Target, a YdgH/BhsA/McbA-like domain-containing protein from Thorsellia anophelis (possibly one domain of it): MNFFKIGLVMALTFMFSSVWAAELVEVQNGQRIGSIVESSHNGIEEGLARIAIQADEMGGKSYRITGINDNENGSFNIFAEVYR

Starting binder, a nanobody numbered sequentially along its chain: QVQLVESGGGLVQAGGSLRLSCAASGFTGNPFVVAWYRQAPGKEREWVAAIISNFGTIKYADSVKGRFTISRDNAKNTVYLQMNSLKPEDTAVYYCYVFYRGSYWGQGTQVTVSA

Folding the sequences together gives this model.
């Protein structure tokens, strides 16, 4: 059994596992790096999915939904802040 | 792990009522959104109703306003859809949806409304 070899593999795994998808949070938990506005045209699910992707693409570690406006035609505008 | 199980679907005559249930598990806190969607044969999935917990807001699609009521029992982690004055066009598979650190869908429950 060689702990040095196990440690090297874990270090490489740790390096790749540090790349995370942005997490939805209820309160600001980092430095604000930007904001997102998305339209959702068939309920709210569509916009929430796109916000999660966009927050990750901005390099965010987390994001918070700050507002949802109902357009009264089945669509919504969803607002988010992204944090690092 | 979040799991959603719908129940309460069935066959009912036009003008009748059904109550759908969605039992949810795997949460530590309140989901940001709980909702119902439906999909009729040959059609795209359609939003029906939602509770947006962070803002205390309940919203309905125009096609169901006044007939359907979404509600939630936080103690049981269960979401309900009370469907009254049912029409043949309400025939669909009804899906429970939850947004809680991600999107989660149930397996669906069939509602069939006969003329």
């Amino acid at each position: 059994m060689n702990f040095f070899k196990i440690g090297l593999v874990m270090a490489l795994t740790f390096m790749f596992s540090s790349v995370w998808a942005a997490e939805l949070v209820e309160v600001q938990n980092g430095q604000r790096i930007g904001s997102i506005v998305e339209s959702s045209h068939n309920g709210i699910e569509e916009g929430l999915a796109r916000i999660a992707i966009q927050a990750d693409e901005m390099g965010g570690k987390s994001y918070r939904i700050t507002g949802i406006n109902d357009n009264e035609n089945g669509s919504f505008n969803i607002f988010a802040e992204v944090y690092r | 792990q979040v799991q959603l199980v719908e129940s309460g679907g069935g066959l009912v005559q036009a003008g009748g009522s059904l109550r759908l249930s969605c039992a949810a598990s795997g949460f530590t806190g309140n989901p940001f959104v709980v909702a119902w969607y439906r999909q009729a044969p040959g059609k795209e999935r359609e939003w029906v109703a939602a509770i947006i917990s962070n803002f205390g807001t309940i919203k309905y699609a125009d096609s169901v306003k006044g007939r359907f009521t979404i509600s939630r029992d936080n103690a049981k982690n269960t979401v309900y859809l009370q469907m009254n004055s049912l029409k043949p066009e309400d025939t669909a598979v009804y899906y429970c949806y939850v947004f809680y650190r991600g999107s989660y869908w149930g397996q669906g429950t069939q509602v069939t409304v006969s003329a």

The target's site spans helix residues I44, E45 and L48, strand residues including I65 to I68, D70 and F76, and loop residues L24, N42 and G43. The nanobody meets it with all three CDR loops and part of its framework. All structures and outcomes here are computed rather than measured. Each mutant carries swaps in the binder and is compared with the reference, the best design so far.

## Mutant 1

As far as predicted binding goes, N to F at position 54 is detrimental. N54, in CDR2, has no steady target contact to lose, and the mutant has no reliable pose, so the contacts leave the drop unexplained.

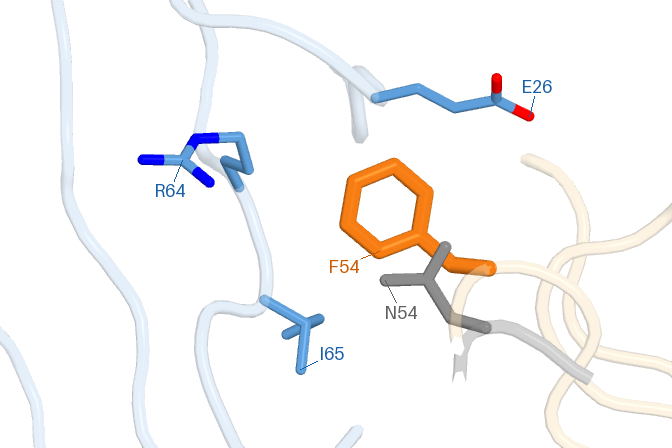
N to F at position 54 near target E26, R64 and I65, with the old side chain gray, the new one orange and the target blue. Here and below, any dashes link polar atoms that lie close in one sampled model; the text follows the consensus of the predictions, so the two can differ.

## Mutant 2

The mutant with F to W at position 99 looks like a worse binder in the model. F99, in CDR3, rests on target L24 and L48. No dependable pose emerges with W, whose larger ring may not fit there.

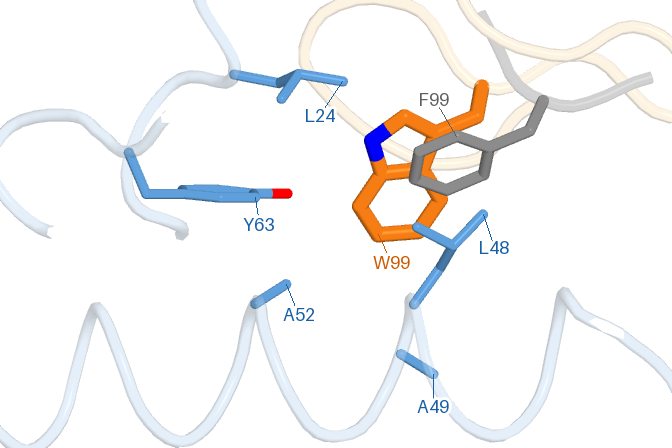
F to W at position 99 near target L24, L48 and Y63.

## Mutant 3

With Y to K at position 97, F to W at 99 and R to N at 101, predicted affinity falls. In the reference, these CDR3 residues respectively lie against target E45, cover L24 and L48, and form a salt bridge with E23. The mutant's placement is uncertain, and W99, already unfavorable alone, could suffice to explain the loss.

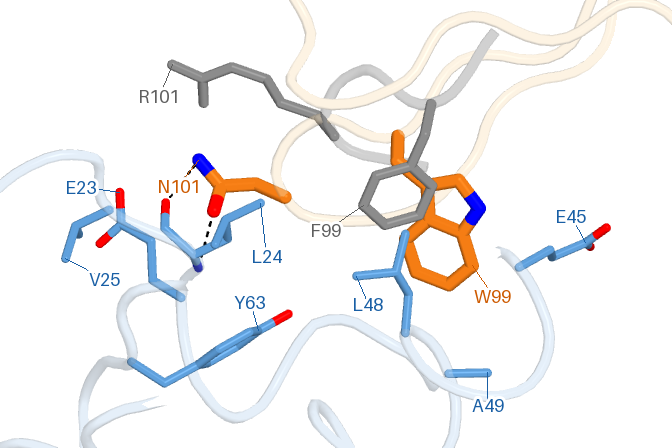
F to W at position 99 and R to N at 101 near target E23, L24 and L48.

## Mutant 4

Combining F to K at position 32, V to D at 33 and R to D at 101 is predicted to hurt binding. In CDR1, F32 contacts target I65 and I68, and V33 contacts I44 and L48. Charges probably suit this greasy patch poorly, and D101 could repel target E23, but the pose is unresolved and no swap is isolated.

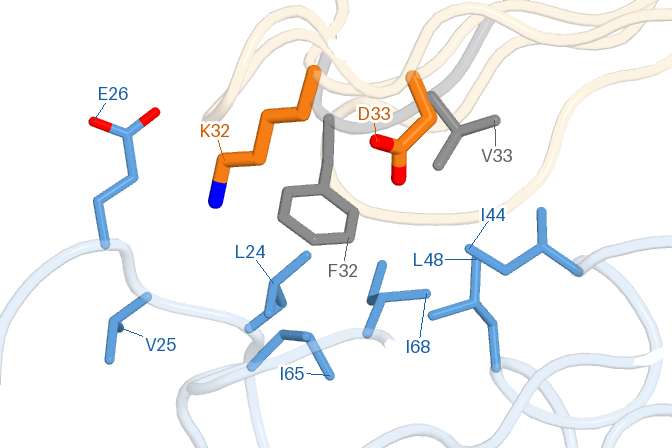
F to K at position 32 and V to D at 33, laid onto the reference pose near target I44, L48, I65 and I68.

## Mutant 5

V to A at position 33 gives what looks like a far better binder in the model, and it becomes the reference. V33 presses on target I44 and L48, whereas A33 only grazes I44. The pose shifts, bringing binder F32 onto target L48 and binder Y37 onto target N42. The smaller side chain probably lets its neighbors settle closer.

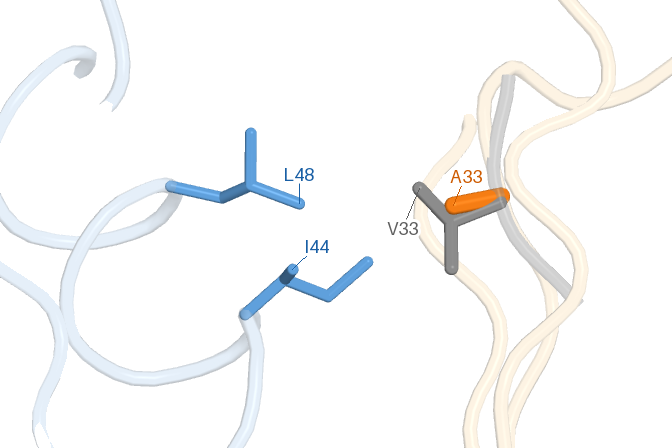
V to A at position 33 beside target I44 and L48.

## Mutant 6

With N to F at position 54, F to L at 55 and I to E at 58, predicted affinity rises, making this the new reference. N54 only brushes target E26, but F54 lies along target I65 to I68, the stretch F55 previously covered. L55 sits on target I68 and F76, and binder I52 trades target I68 for F76. Position 58 makes no steady contact either way.

No single swap can take the credit. Since F54 hurts in the starting design, its value seems to depend on context, perhaps the shifted pose or room left by L55.

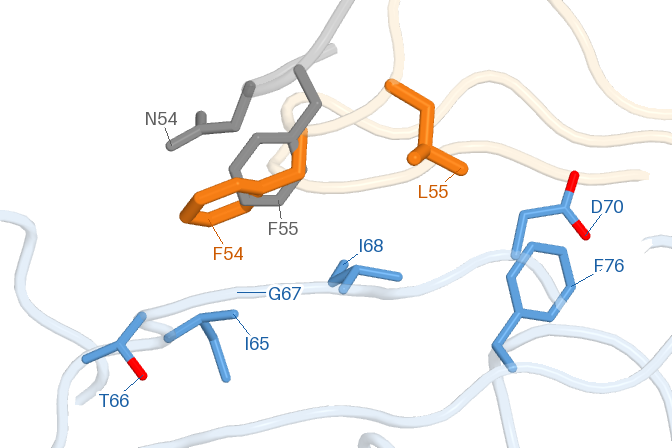
F to L at position 55 and N to F at 54 near target I65 to I68 and F76, with the old binder laid onto the new pose.

## Mutant 7

For predicted binding, Y to F at position 97, F to N at 99 and R to I at 101 are together highly detrimental. No trustworthy pose remains. Y97 contacts target E45, and R101 by now barely reaches E23. Putting polar N99 against target L24 and L48 is a plausible cause, though not an isolated one.

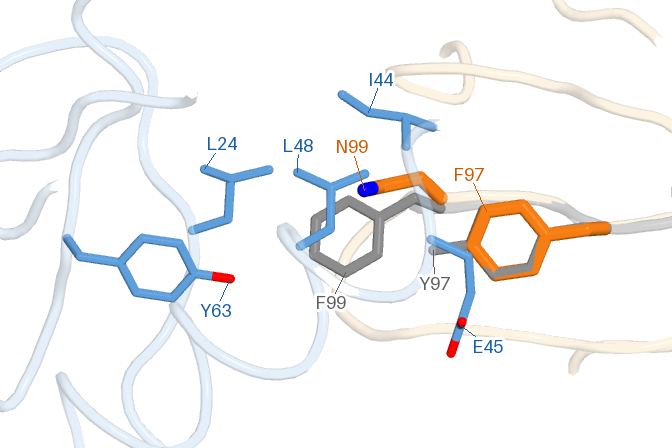
F to N at position 99 and Y to F at 97, laid onto the reference pose near target L24, E45 and L48.

## Mutant 8

The mutant with I to T at position 52 is modelled as a far worse binder, with no settled pose. I52, in CDR2, nestles against target I44 and F76. The shorter, polar T likely fills this hydrophobic space poorly.

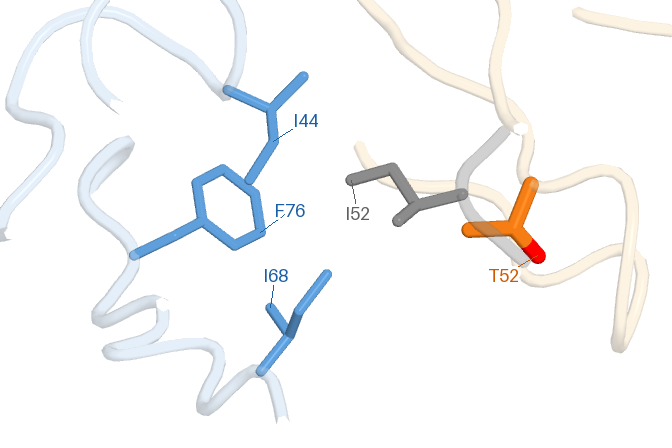
I to T at position 52, laid onto the reference pose near target I44, I68 and F76.

## Mutant 9

With S to R at position 103, predicted affinity falls steeply. S103, in CDR3, only skims target E45 and A49. Although R could in principle pair with E45, no reliable pose is found, suggesting too little room beside the helix.

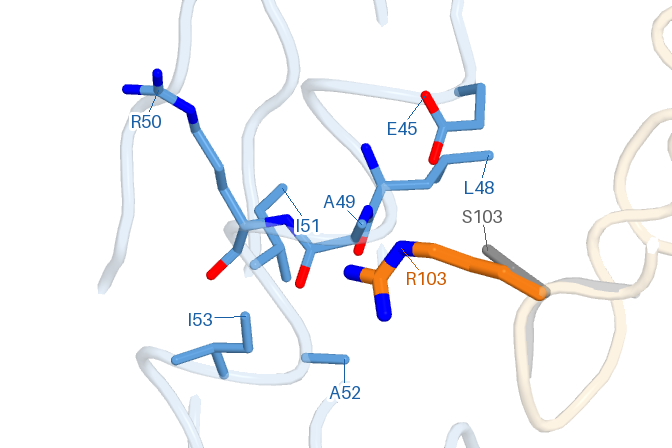
S to R at position 103, laid onto the reference pose near target E45, A49 and R50.

## Mutant 10

Together, F to G at position 32, Y to S at 100 and R to F at 101 are predicted to be very damaging. F32 spans target L24, L48, I65 and I68, while Y100 and R101 make only glancing contact with target L24 and E23. Removing the side chain at 32 may matter most, but the swaps are untested singly and the pose is uncertain.

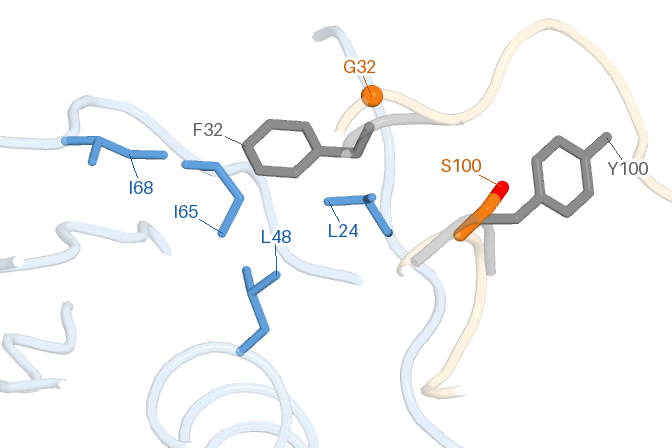
F to G at position 32 and Y to S at 100, laid onto the reference pose near target L24, L48, I65 and I68.

## Mutant 11

Y to D at position 97 yields a much worse predicted binder, without a dependable pose. The Y97 ring lies against target E45. D removes that surface and probably sets one negative charge against another.

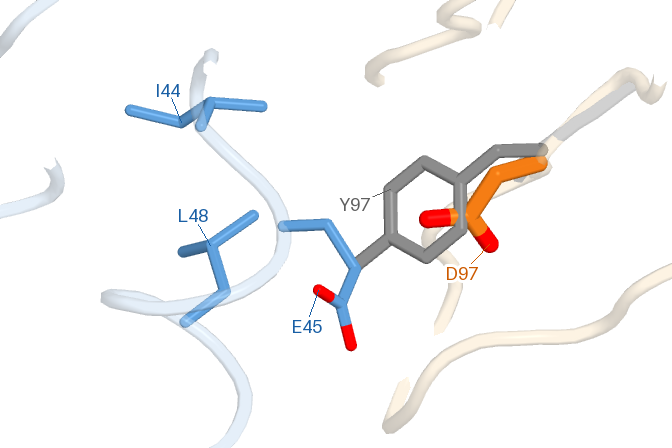
Y to D at position 97, laid onto the reference pose near target I44, E45 and L48.

## Mutant 12

For F to Y at position 99, computed affinity drops sharply, and the binder cannot be placed with confidence. Only a hydroxyl is added to the ring touching target L24 and L48. Taken with the W result, this suggests a snug spot intolerant of extra bulk or polarity.

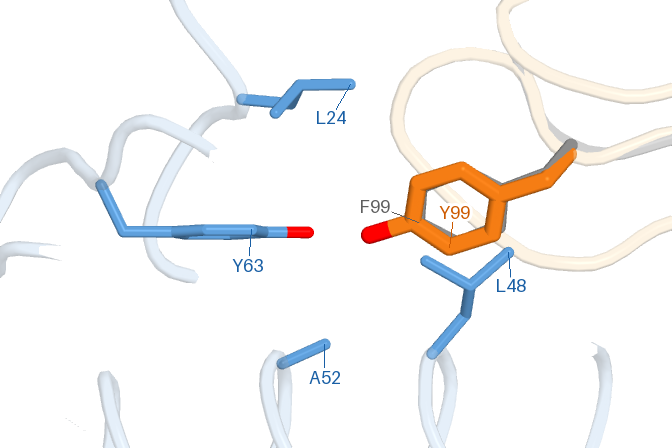
F to Y at position 99, laid onto the reference pose near target L24, L48 and Y63.

## Mutant 13

As far as predicted binding goes, F to I at position 32 is beneficial, and the mutant becomes the reference. Of target L24, L48, I65 and I68, I32 keeps only I65. Binder I52 regains target I68, while binder L55 loses it and binder W47 leaves target G74. The contacts do not clearly explain the gain, though a compact hydrophobic residue may ease the fit.

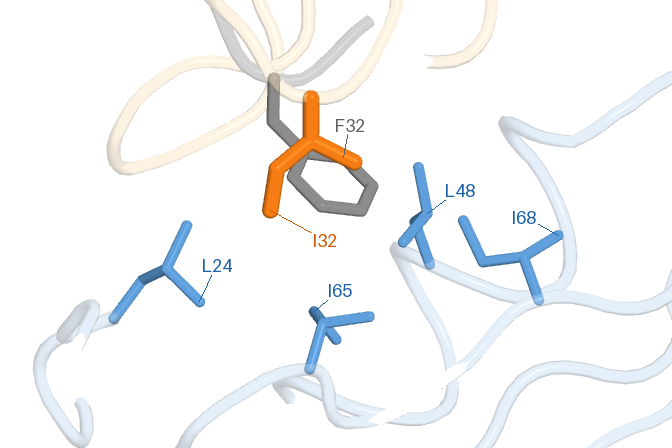
F to I at position 32 near target L24, L48, I65 and I68.

## Mutant 14

The mutant with I to N at position 52, L to Y at 55 and F to Y at 99 looks far worse in the model and lacks a credible pose. Polar groups replace or extend side chains touching target I44, I68, F76, L24 and L48. Y99 is costly alone, and N52 echoes T52, so Y55 cannot be judged.

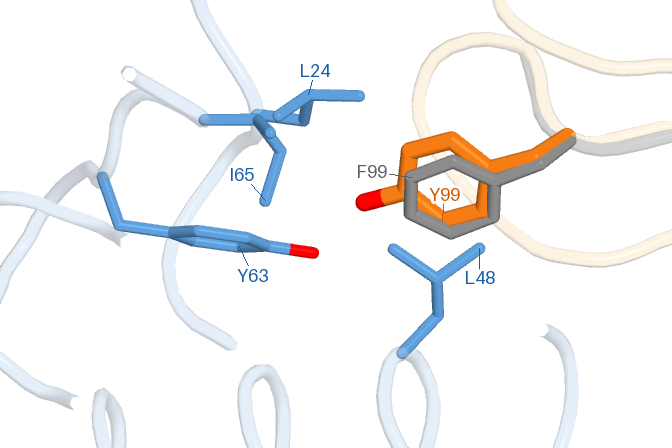
F to Y at position 99, laid onto the reference pose near target L24, L48 and Y63.

## Mutant 15

With I to L at position 32, V to L at 34 and F to R at 54, predicted affinity falls a long way. L32 keeps target I65 and adds I68, while position 34 stays out of steady contact. R54 hydrogen-bonds to the backbone of target I65 but gives up the ring's packing along the strand, and binder Y37 stops resting on target N42. The lost ring is the likeliest cause, though it is not isolated.

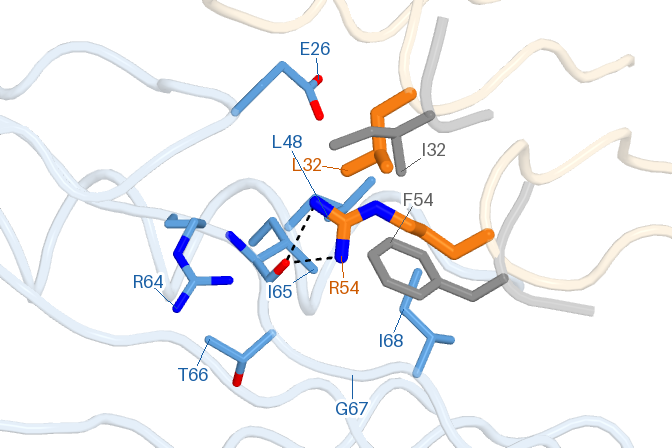
F to R at position 54 and I to L at 32 near target I65 to I68.

## Mutant 16

Y to F at position 97 is neutral for predicted binding, so the reference stays. F97 keeps target E45 and also reaches L48. The hydroxyl appears dispensable, which points to the other swaps in mutant 7.

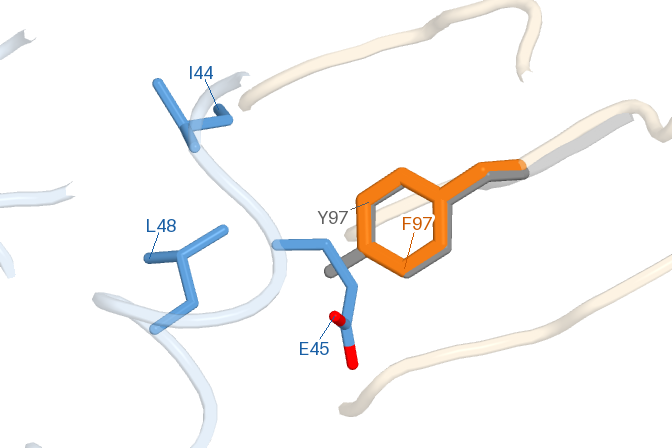
Y to F at position 97 beside target E45 and L48.

## Mutant 17

L to W at position 55 makes a far worse binder in the model. L55 leans on target F76, whereas W55 hydrogen-bonds to the backbone of target I68, and binder F54 loses target G67. The large ring may disturb CDR2 packing more than the new bond repays.

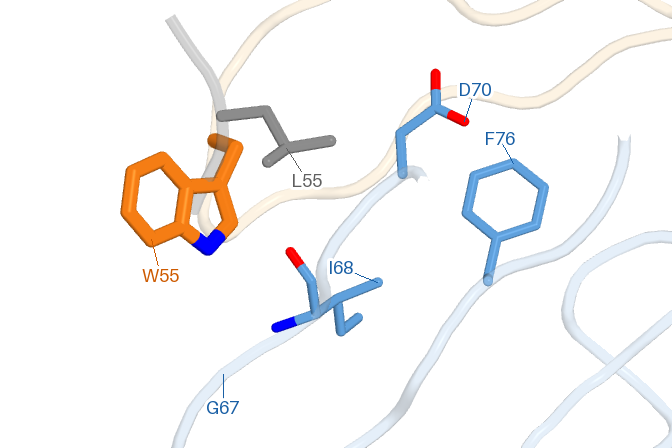
L to W at position 55 near target G67, I68 and F76.

## Mutant 18

For R to Y at position 101, predicted affinity stays level, and the swap is not kept. R101 only grazes target L24, while Y101 lies against L24 and E26 and hydrogen-bonds to E26. Added contacts at this edge seem to bring little.

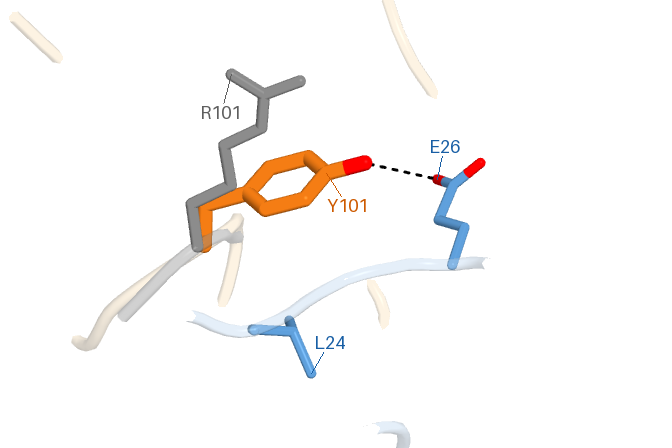
R to Y at position 101 beside target L24 and E26.

## What the target wants

The best design is mutant 13: QVQLVESGGGLVQAGGSLRLSCAASGFTGNPIAVAWYRQAPGKEREWVAAIISFLGTEKYADSVKGRFTISRDNAKNTVYLQMNSLKPEDTAVYYCYVFYRGSYWGQGTQVTVSA

It carries I32, A33, F54, L55 and E58, has a confidently modelled interface, and is predicted to bind far better than the start.

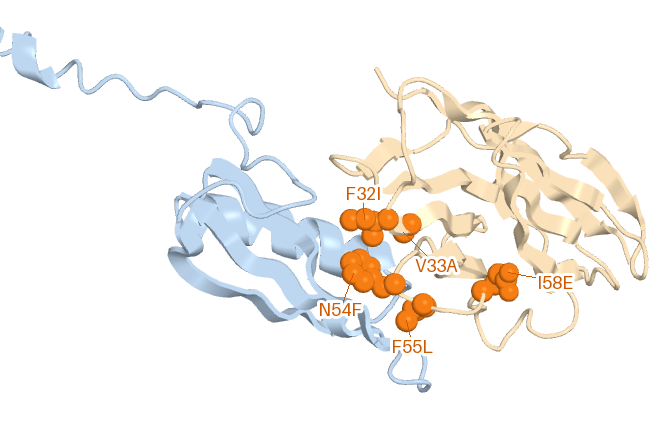
The final complex, with the target pale blue, the binder pale orange and side chains that differ from the start as orange spheres.

The predictions favor closely fitted hydrophobic side chains on the binder. CDR1 does best with small A33 against target I44 and compact I32 on I65. In CDR2, I52 covers target I44, I68 and F76, while F54 lies along I65 to I68, paired with L55 on F76. CDR3 needs F99 on target L24 and L48, and either Y or F at 97 against E45. Position 101 accepts R or Y.

Other binder contacts are never varied, so their importance is untested. Y37, R45 and W47 make backbone hydrogen bonds around target N42, W105 rests on target E45, and K59 forms a salt bridge with target D70.

The predictions argue against polar residues at 52, W at 55, D at 97, W or Y at 99 and R at 103. Here, a new hydrogen bond does not appear to make up for disturbed hydrophobic packing.